Target, the ATP-dependent Clp protease ATP-binding subunit ClpC1 from Posidoniimonas polymericola (possibly a single domain): MVKPEKMTDRSRRVLAMAGEEANARGADAVEPQHLLLGLLRDQGLAQCALGNAAGLDYEKYSATLPHPNDQGGPQRELPFSEQSQSALDAAIEELSPLGHNYVGTEHLLLGLARESGGAESLDLASLGTSFSEIRAEVYGILGHDVPQ

Starting design, a 93-residue minibinder: QGLIGHIRQFISDVENGEDIEKIKKDANLIADIVSHPYAEQKEPEGANDDLVKELKELIQELEKFAASNGGEMDSYMNKARDLLKKYLAMLEQ

A model of the two together, with the target as the first chain:
Amino acid sequence: MVKPEKMTDRSRRVLAMAGEEANARGADAVEPQHLLLGLLRDQGLAQCALGNAAGLDYEKYSATLPHPNDQGGPQRELPFSEQSQSALDAAIEELSPLGHNYVGTEHLLLGLARESGGAESLDLASLGTSFSEIRAEVYGILGHDVPQ
Amino acid sequence: QGLIGHIRQFISDVENGEDIEKIKKDANLIADIVSHPYAEQKEPEGANDDLVKELKELIQELEKFAASNGGEMDSYMNKARDLLKKYLAMLEQ
């Protein structure tokens, strides 16, 4: 299931910003950490949830990563890594419990958080949070009951 | 809190003169949530087209306010508040 036409404009901007973050760091693919940077730059629902769950903002998280060393290099269209693709697939799965038929920034965040425990590049525990904490924040912001 | 709750919070915060950064956070959150119906709109076109146009304007004004600094900030804030009051009244009917 991969239908980009169902993504909100903000979700598409998040993916574009993730590509920018990957390019700025000379990466060969968009990795989960770049997706997280994109979510934090968007300043919407997902950024709010990450702030509530972990006290994260773009500046704090980017400081844990290698500094961008490219100040005007060519912007390349980068593939998503296997780990990032897994997060995007998981985001689609997160629509059903919420009864949604679009992919919003909250679903991108949920998919990323759900798949990050096995990812070499993203560790929620080191950020002071967990999938269940992020899920609770997203559901609370949306006014949904948290499944337990 | 849900969408209606976030709208009421924004309006209350504006009316009570709350911290501007909190009000901007409320604006961004509402803009994100409201954009979901716009992304999924399909049919019917008539009344839904008018609603989509109004929602696009609402989203734009919320985002303008949230990104604003300096002398135009109050104008964007007041316009976003007025559009949200109109939208809230529609949702509660």
């Amino acid at each position: 299931m991969v239908k980009p036409e169902k993504m909100t404009d903000r979700s598409r901007r998040v993916l574009a910003m993730a590509g920018e973050e990957a390019n700025a760091r000379g990466a060969d693919a968009v990795e989960p950490q770049h997706l997280l940077l994109g979510l934090l730059r968007d300043q919407g629902l997902a950024q709010c949830a990450l702030g509530n769950a972990a006290g994260l903002d773009y500046e704090k998280y980017s400081a844990t990563l290698p500094h961008p060393n490219d100040q005007g290099g060519p912007q390349r269209e980068l593939p998503f890594s296997e780990q990032s693709q897994s997060a995007l697939d998981a985001a689609i799965e997160e629509l059903s419990p919420l009864g949604h038929n679009y992919v919003g920034t909250e679903h991108l965040l949920l998919g990323l958080a759900r798949e990050s425990g096995g990812a070499e590049s993203l560790d929620l525990a080191s950020l002071g949070t967990s999938f269940s904490e992020i899920r609770a924040e997203v559901y609370g912001i949306l006014g949904h009951d948290v499944p337990q | 809190q849900g969408l209606i709750g976030h709208i009421r919070q924004f309006i209350s915060d504006v009316e009570n003169g709350e911290d501007i950064e909190k009000i901007k956070k409320d604006a961004n959150l509402i803009a994100d949530i409201v954009s979901h119906p716009y992304a999924e709109q399909k049919e019917p076109e008539g009344a839904n087209d008018d609603l989509v146009k109004e929602l696009k304007e609402l989203i734009q004004e919320l985002e303008k306010f949230a990104a604003s600094n300096g002398g135009e900030m109050d104008s964007y804030m007041n316009k976003a508040r007025d559009l949200l009051k109109k939208y809230l009244a529609m949702l509660e009917q």

The site combines charged and polar target residues (T8, D9, R10, R13, T105, E106), the hydrophobic L45 and I141, and a loop carrying H100, N101 and Y102. The binder meets it mainly with helix 2, where L29 rests against target L45 and I141, D32 forms a salt bridge with target R10, and H36 hydrogen-bonds to target Y102 and E106. From helix 3, E63 pairs with target R10 and R13. All structures and changes in binding here come from computation, not experiment.

Each variant is compared with the reference, the best design up to that point. Swaps always refer to binder residues.

S35N with N48D gives a predicted gain. In helix 2, S35 grazes target T8 and R10, and the longer asparagine also reaches target D9. The loop position 48 makes no lasting contact either way, so the amide is the likelier contributor, though it is not tested alone. This variant becomes the reference.

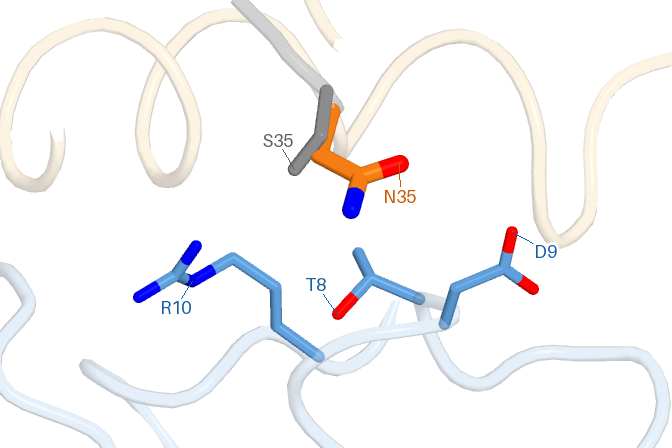
S35N beside target T8, D9 and R10, with the old side chain in gray, the new one in orange and target residues in blue. These views use one predicted model apiece and draw its polar contacts as dashes; only those that persist from model to model count as bonds in the text.

A39G, Q41K and E63L together bring a large predicted loss, and the binder can no longer be placed reliably. E63L removes the acid that pairs with target R10 and R13. A39G gives up a contact with target T8 and may loosen helix 2, while Q41 has no steady partner to lose.

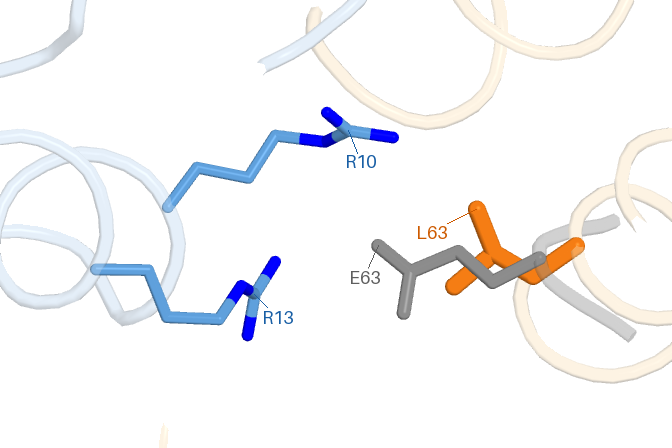
E63L with target R10 and R13.

H36R with K53Q leaves predicted binding essentially unchanged. H36 lies against target Y102 and hydrogen-bonds to it, whereas the arginine only brushes target T8. Position 53, in helix 3, stays clear of the target. The histidine's contacts appear dispensable, but neither swap is kept.

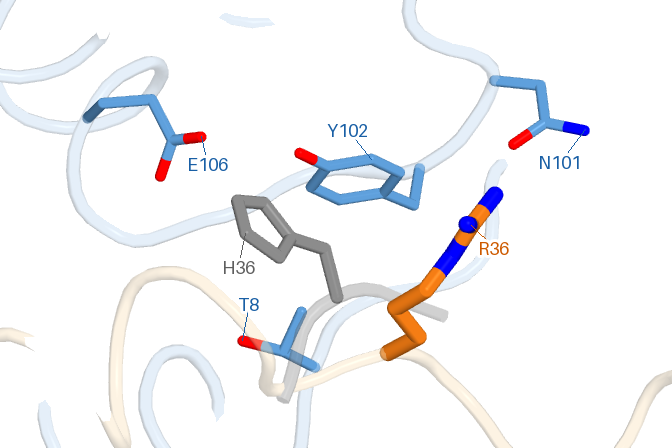
H36R with target T8, N101, Y102 and E106.

H36R combined with E54M and Q60E is computed to be favorable. Again the arginine trades target Y102 for a light touch on target T8, and neither helix 3 position engages the target. The difference from the previous variant lies in the accompanying swaps, and the contacts do not explain it. All three swaps carry forward.

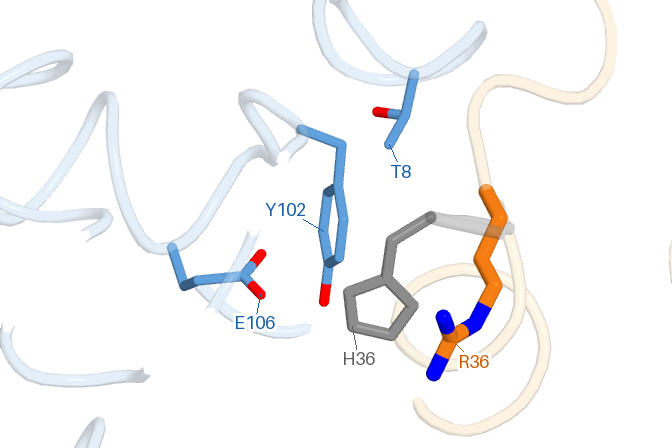
H36R with target T8, Y102 and E106.

Q1R, G2Q and A31R are computed to be strongly unfavorable, with no dependable binding mode. In the reference, Q1 and G2 skim the target stretch from G140 to G143, and A31 sits near target R10. Glutamine may crowd the space beside G2, and an arginine at 31 could repel R10.

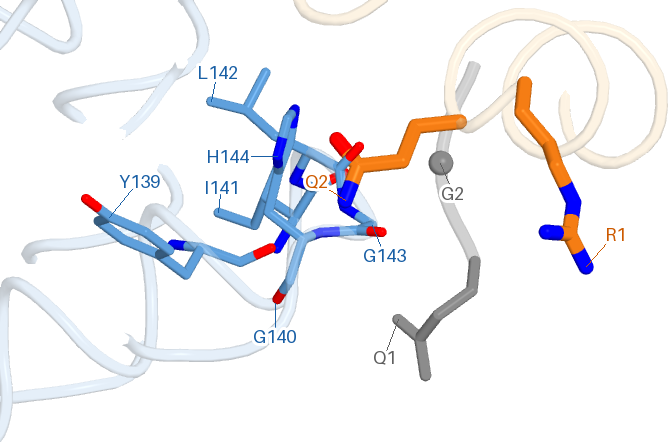
G2Q and Q1R, laid onto the reference pose, with target Y139 through H144.

Pairing H6R with N35F produces a large predicted loss and an uncertain placement. H6, in helix 1, hydrogen-bonds to the backbone of target I141. N35 now lies against target T8, D9 and R10 and bonds to the D9 backbone. Phenylalanine cannot make that side-chain bond and arginine has a different reach from histidine, so either swap could be responsible.

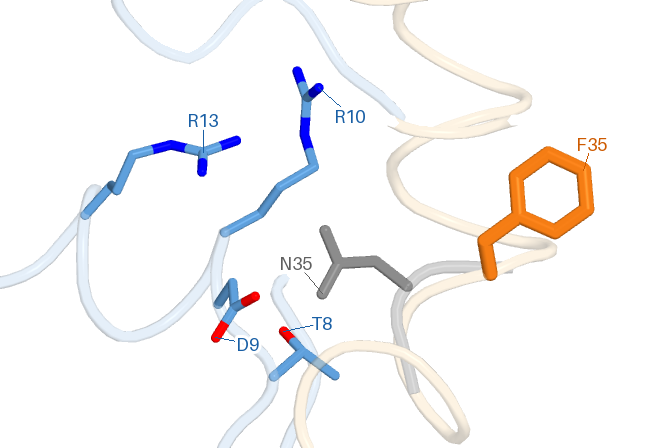
N35F, laid onto the reference pose, with target T8, D9, R10 and R13.

L84A alone causes a large predicted loss. This helix 4 position has no steady target contact, yet D32 loses its salt bridge to target R10, and N35 loses its hold on R10 and the target D9 backbone. H6 gains some packing against target I141. The leucine probably supports the fold that positions helix 2.

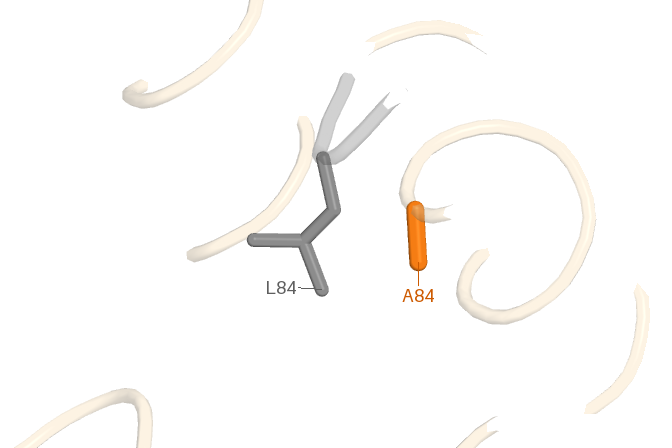
L84A, with no target residue close enough to draw.

For H6M with I33Y, the predicted loss is large, and no reliable complex emerges. Methionine cannot replace the H6 hydrogen bond to target I141. I33, in helix 2, only grazes target L45, I141 and L142, and a bulky tyrosine with a polar tip may fit poorly there.

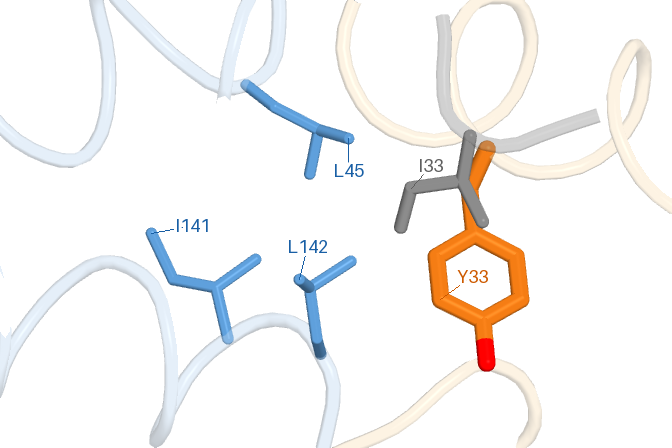
I33Y with target L45, I141 and L142.

Q1N, H6L and D32Y are computed to be highly unfavorable. Y32 still contacts target R10, G44 and L45 and hydrogen-bonds to target T105 and E106, but it lacks the aspartate's salt bridge to R10 and bond to the L45 backbone. L6 loses the bond to target I141, and N1 loses a faint contact with target G140.

The binder also shifts: R36 gains a bond to target Y102, but N28 lets go of target R10 and Q43, and N35 of target D9. Removing an acid from beside target D42 and E106 should ease repulsion, yet any such relief seems outweighed.

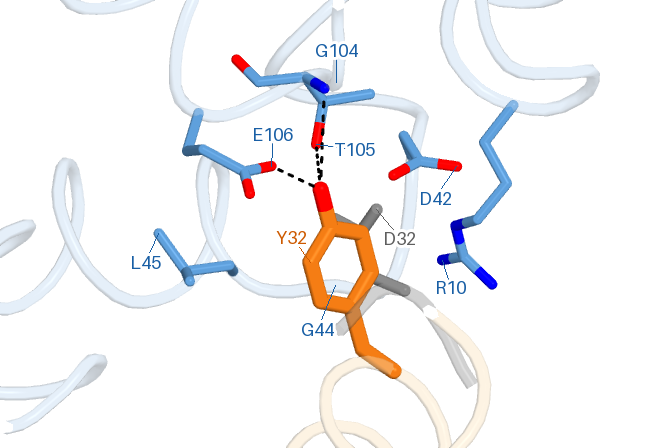
D32Y with target R10, D42, G44, L45, G104, T105 and E106.

On its own, H6L is a predicted loss. Leucine only brushes target I141, where histidine bonds to the backbone. G2 gains a backbone bond to I141, and I33 takes over from D32 in packing against target L45, without making up the difference. Despite its hydrophobic neighbor, position 6 seems to need a well-placed hydrogen bond. The loss is smaller than in the previous variant, suggesting that Q1N or D32Y adds a cost there.

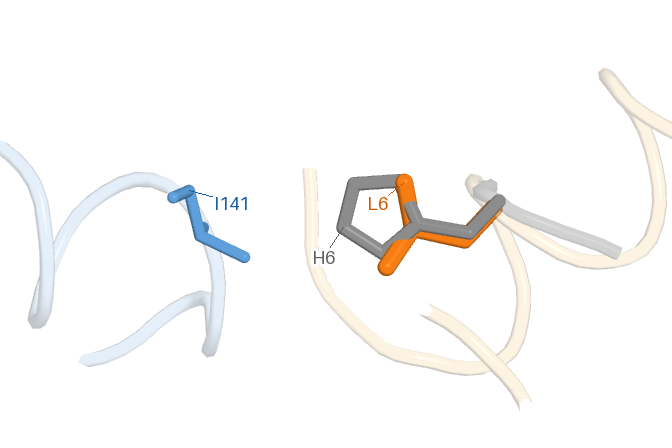
H6L with target I141.

G2D with E63W yields a large predicted loss and no trustworthy pose. Aspartate puts a charge where glycine lies close to target I141, L142 and G143. Tryptophan removes the E63 salt bridges to target R10 and R13. Both changes are plausible causes.

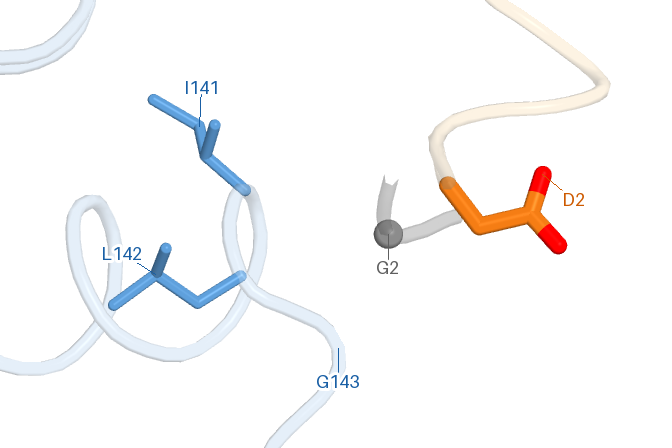
G2D with target I141, L142 and G143.

K25R, L29K and R36Q, all in helix 2, are computed to be very unfavorable, leaving the placement unresolved. K25 has no steady contact and R36 only a light one with target T8. That makes L29K the main suspect, since it sets a charge against hydrophobic target L45 and I141.

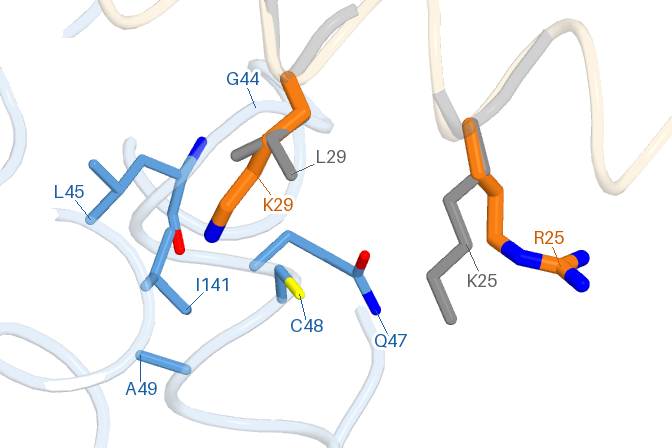
L29K and K25R, laid onto the reference pose, with target G44, L45, Q47, C48, A49 and I141.

A large predicted loss follows from N35S with E63R, again without a convincing pose. Serine gives up the asparagine's reach to the target D9 backbone, but the starting design docks with serine here. Charge reversal at 63, which sets an arginine against target R10 and R13, is the likelier cause.

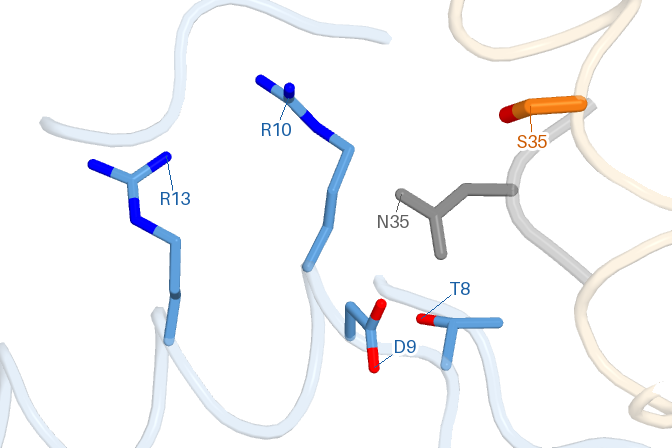
N35S with target T8, D9, R10 and R13.

Q1L with L29Q is also a large predicted loss, with the binding mode in doubt. Q1 has only a marginal contact with target G140, while L29 covers target L45 and I141. As with lysine, a polar side chain probably suits that patch poorly, though neither L29 swap is isolated.

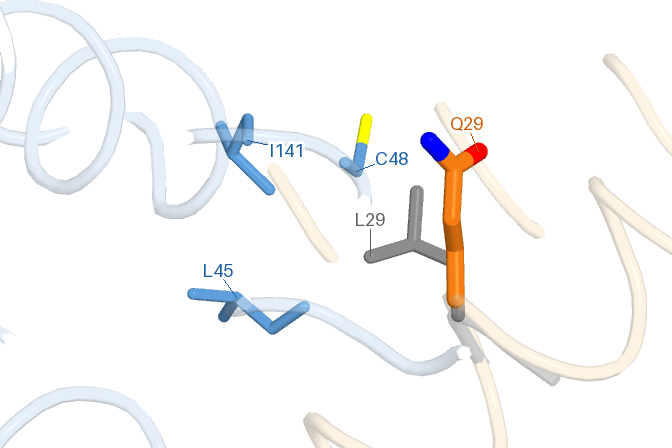
L29Q, laid onto the reference pose, with target L45, C48 and I141.

D26Q gives a predicted gain and joins the reference. Neither residue at this helix 2 position holds a target contact, so the interface offers no direct explanation. Glutamine generally favors helices more than aspartate does, and the swap removes a negative charge; either might help.

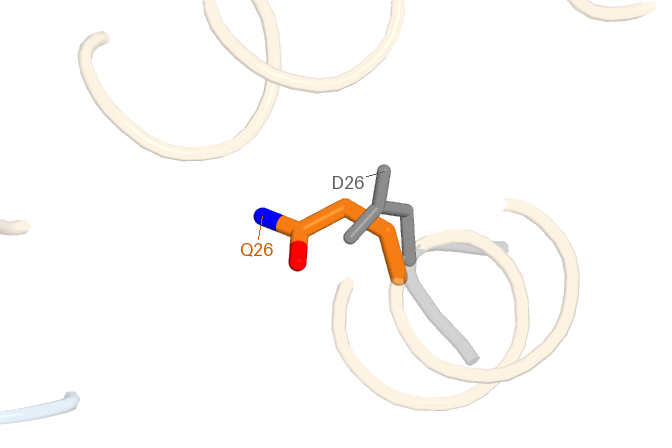
D26Q, with no target residue within drawing range.

I20V is computed to be about neutral and is not kept. It trims a helix 2 side chain that has no steady target contact. N35 loses a bond to the backbone of target R10, apparently at little cost.

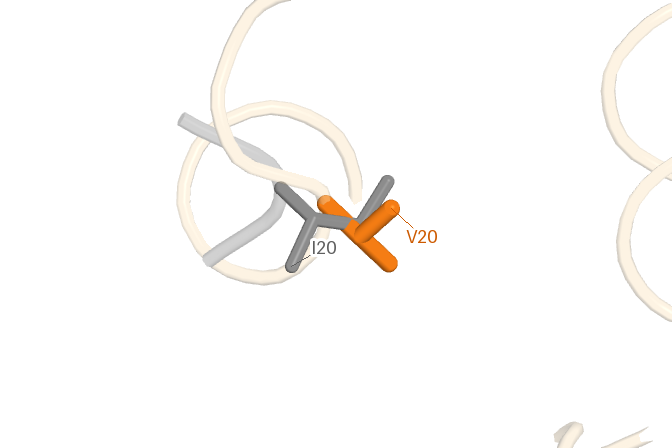
I20V, with no target residue near enough to show.

Q41L with E61Y delivers a large predicted gain. Neither position, in helices 2 and 3 respectively, engages the target directly. Elsewhere, I33 settles against target L45, and R36 lies against target H100 and hydrogen-bonds to it, while P37 leaves target Y102. The more hydrophobic side chains may adjust how the helices sit, though their separate shares are unknown. Both are kept.

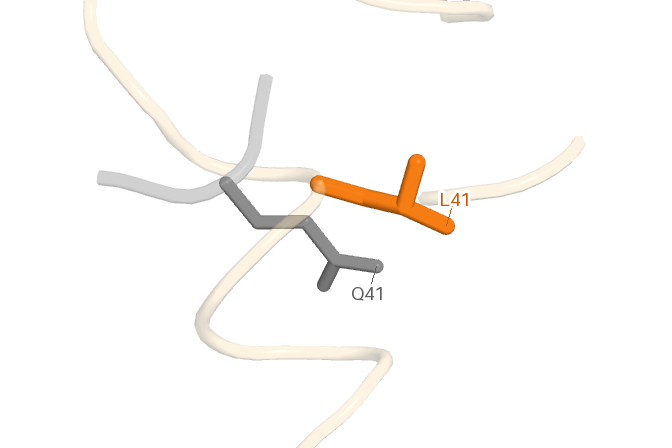
Q41L, with no target residue close enough to draw.

That variant is the best overall. It carries D26Q, S35N, H36R, Q41L, N48D, E54M, Q60E and E61Y, with a large predicted gain over the start and a confidently modelled interface.

Final design: QGLIGHIRQFISDVENGEDIEKIKKQANLIADIVNRPYAELKEPEGADDDLVKMLKELIEYLEKFAASNGGEMDSYMNKARDLLKKYLAMLEQ

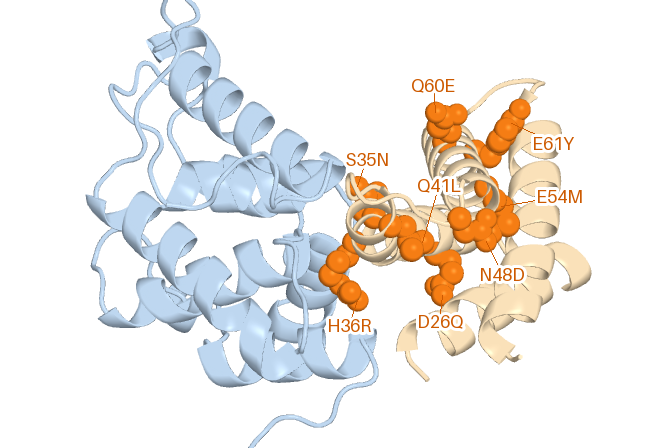
The final complex, with the target in pale blue, the binder in pale orange and side chains that differ from the start as orange spheres.

For this target, the predictions favor acids at binder positions 32 and 63, facing target R10 and, for 63, R13. They favor aliphatic side chains at 29 and 33 against the target L45 and I141 patch, and a histidine at 6 bonding to the I141 backbone. Asparagines supply further hydrogen bonds, from 28 to target R10 and from 35 to the target D9 and R10 backbone. In the final model, R36 reaches target H100 and E106, while A39, E40 and E43 rest against target Y102.

The predictions argue against leucine at 6 and against trimming L84, each tested alone. On evidence from combined swaps only, they also discourage polar residues at 29, loss of either acid, and larger side chains at 2, 31, 33 or 35. Positions away from the target deserve attention too, since most of the retained swaps make no steady contact with it.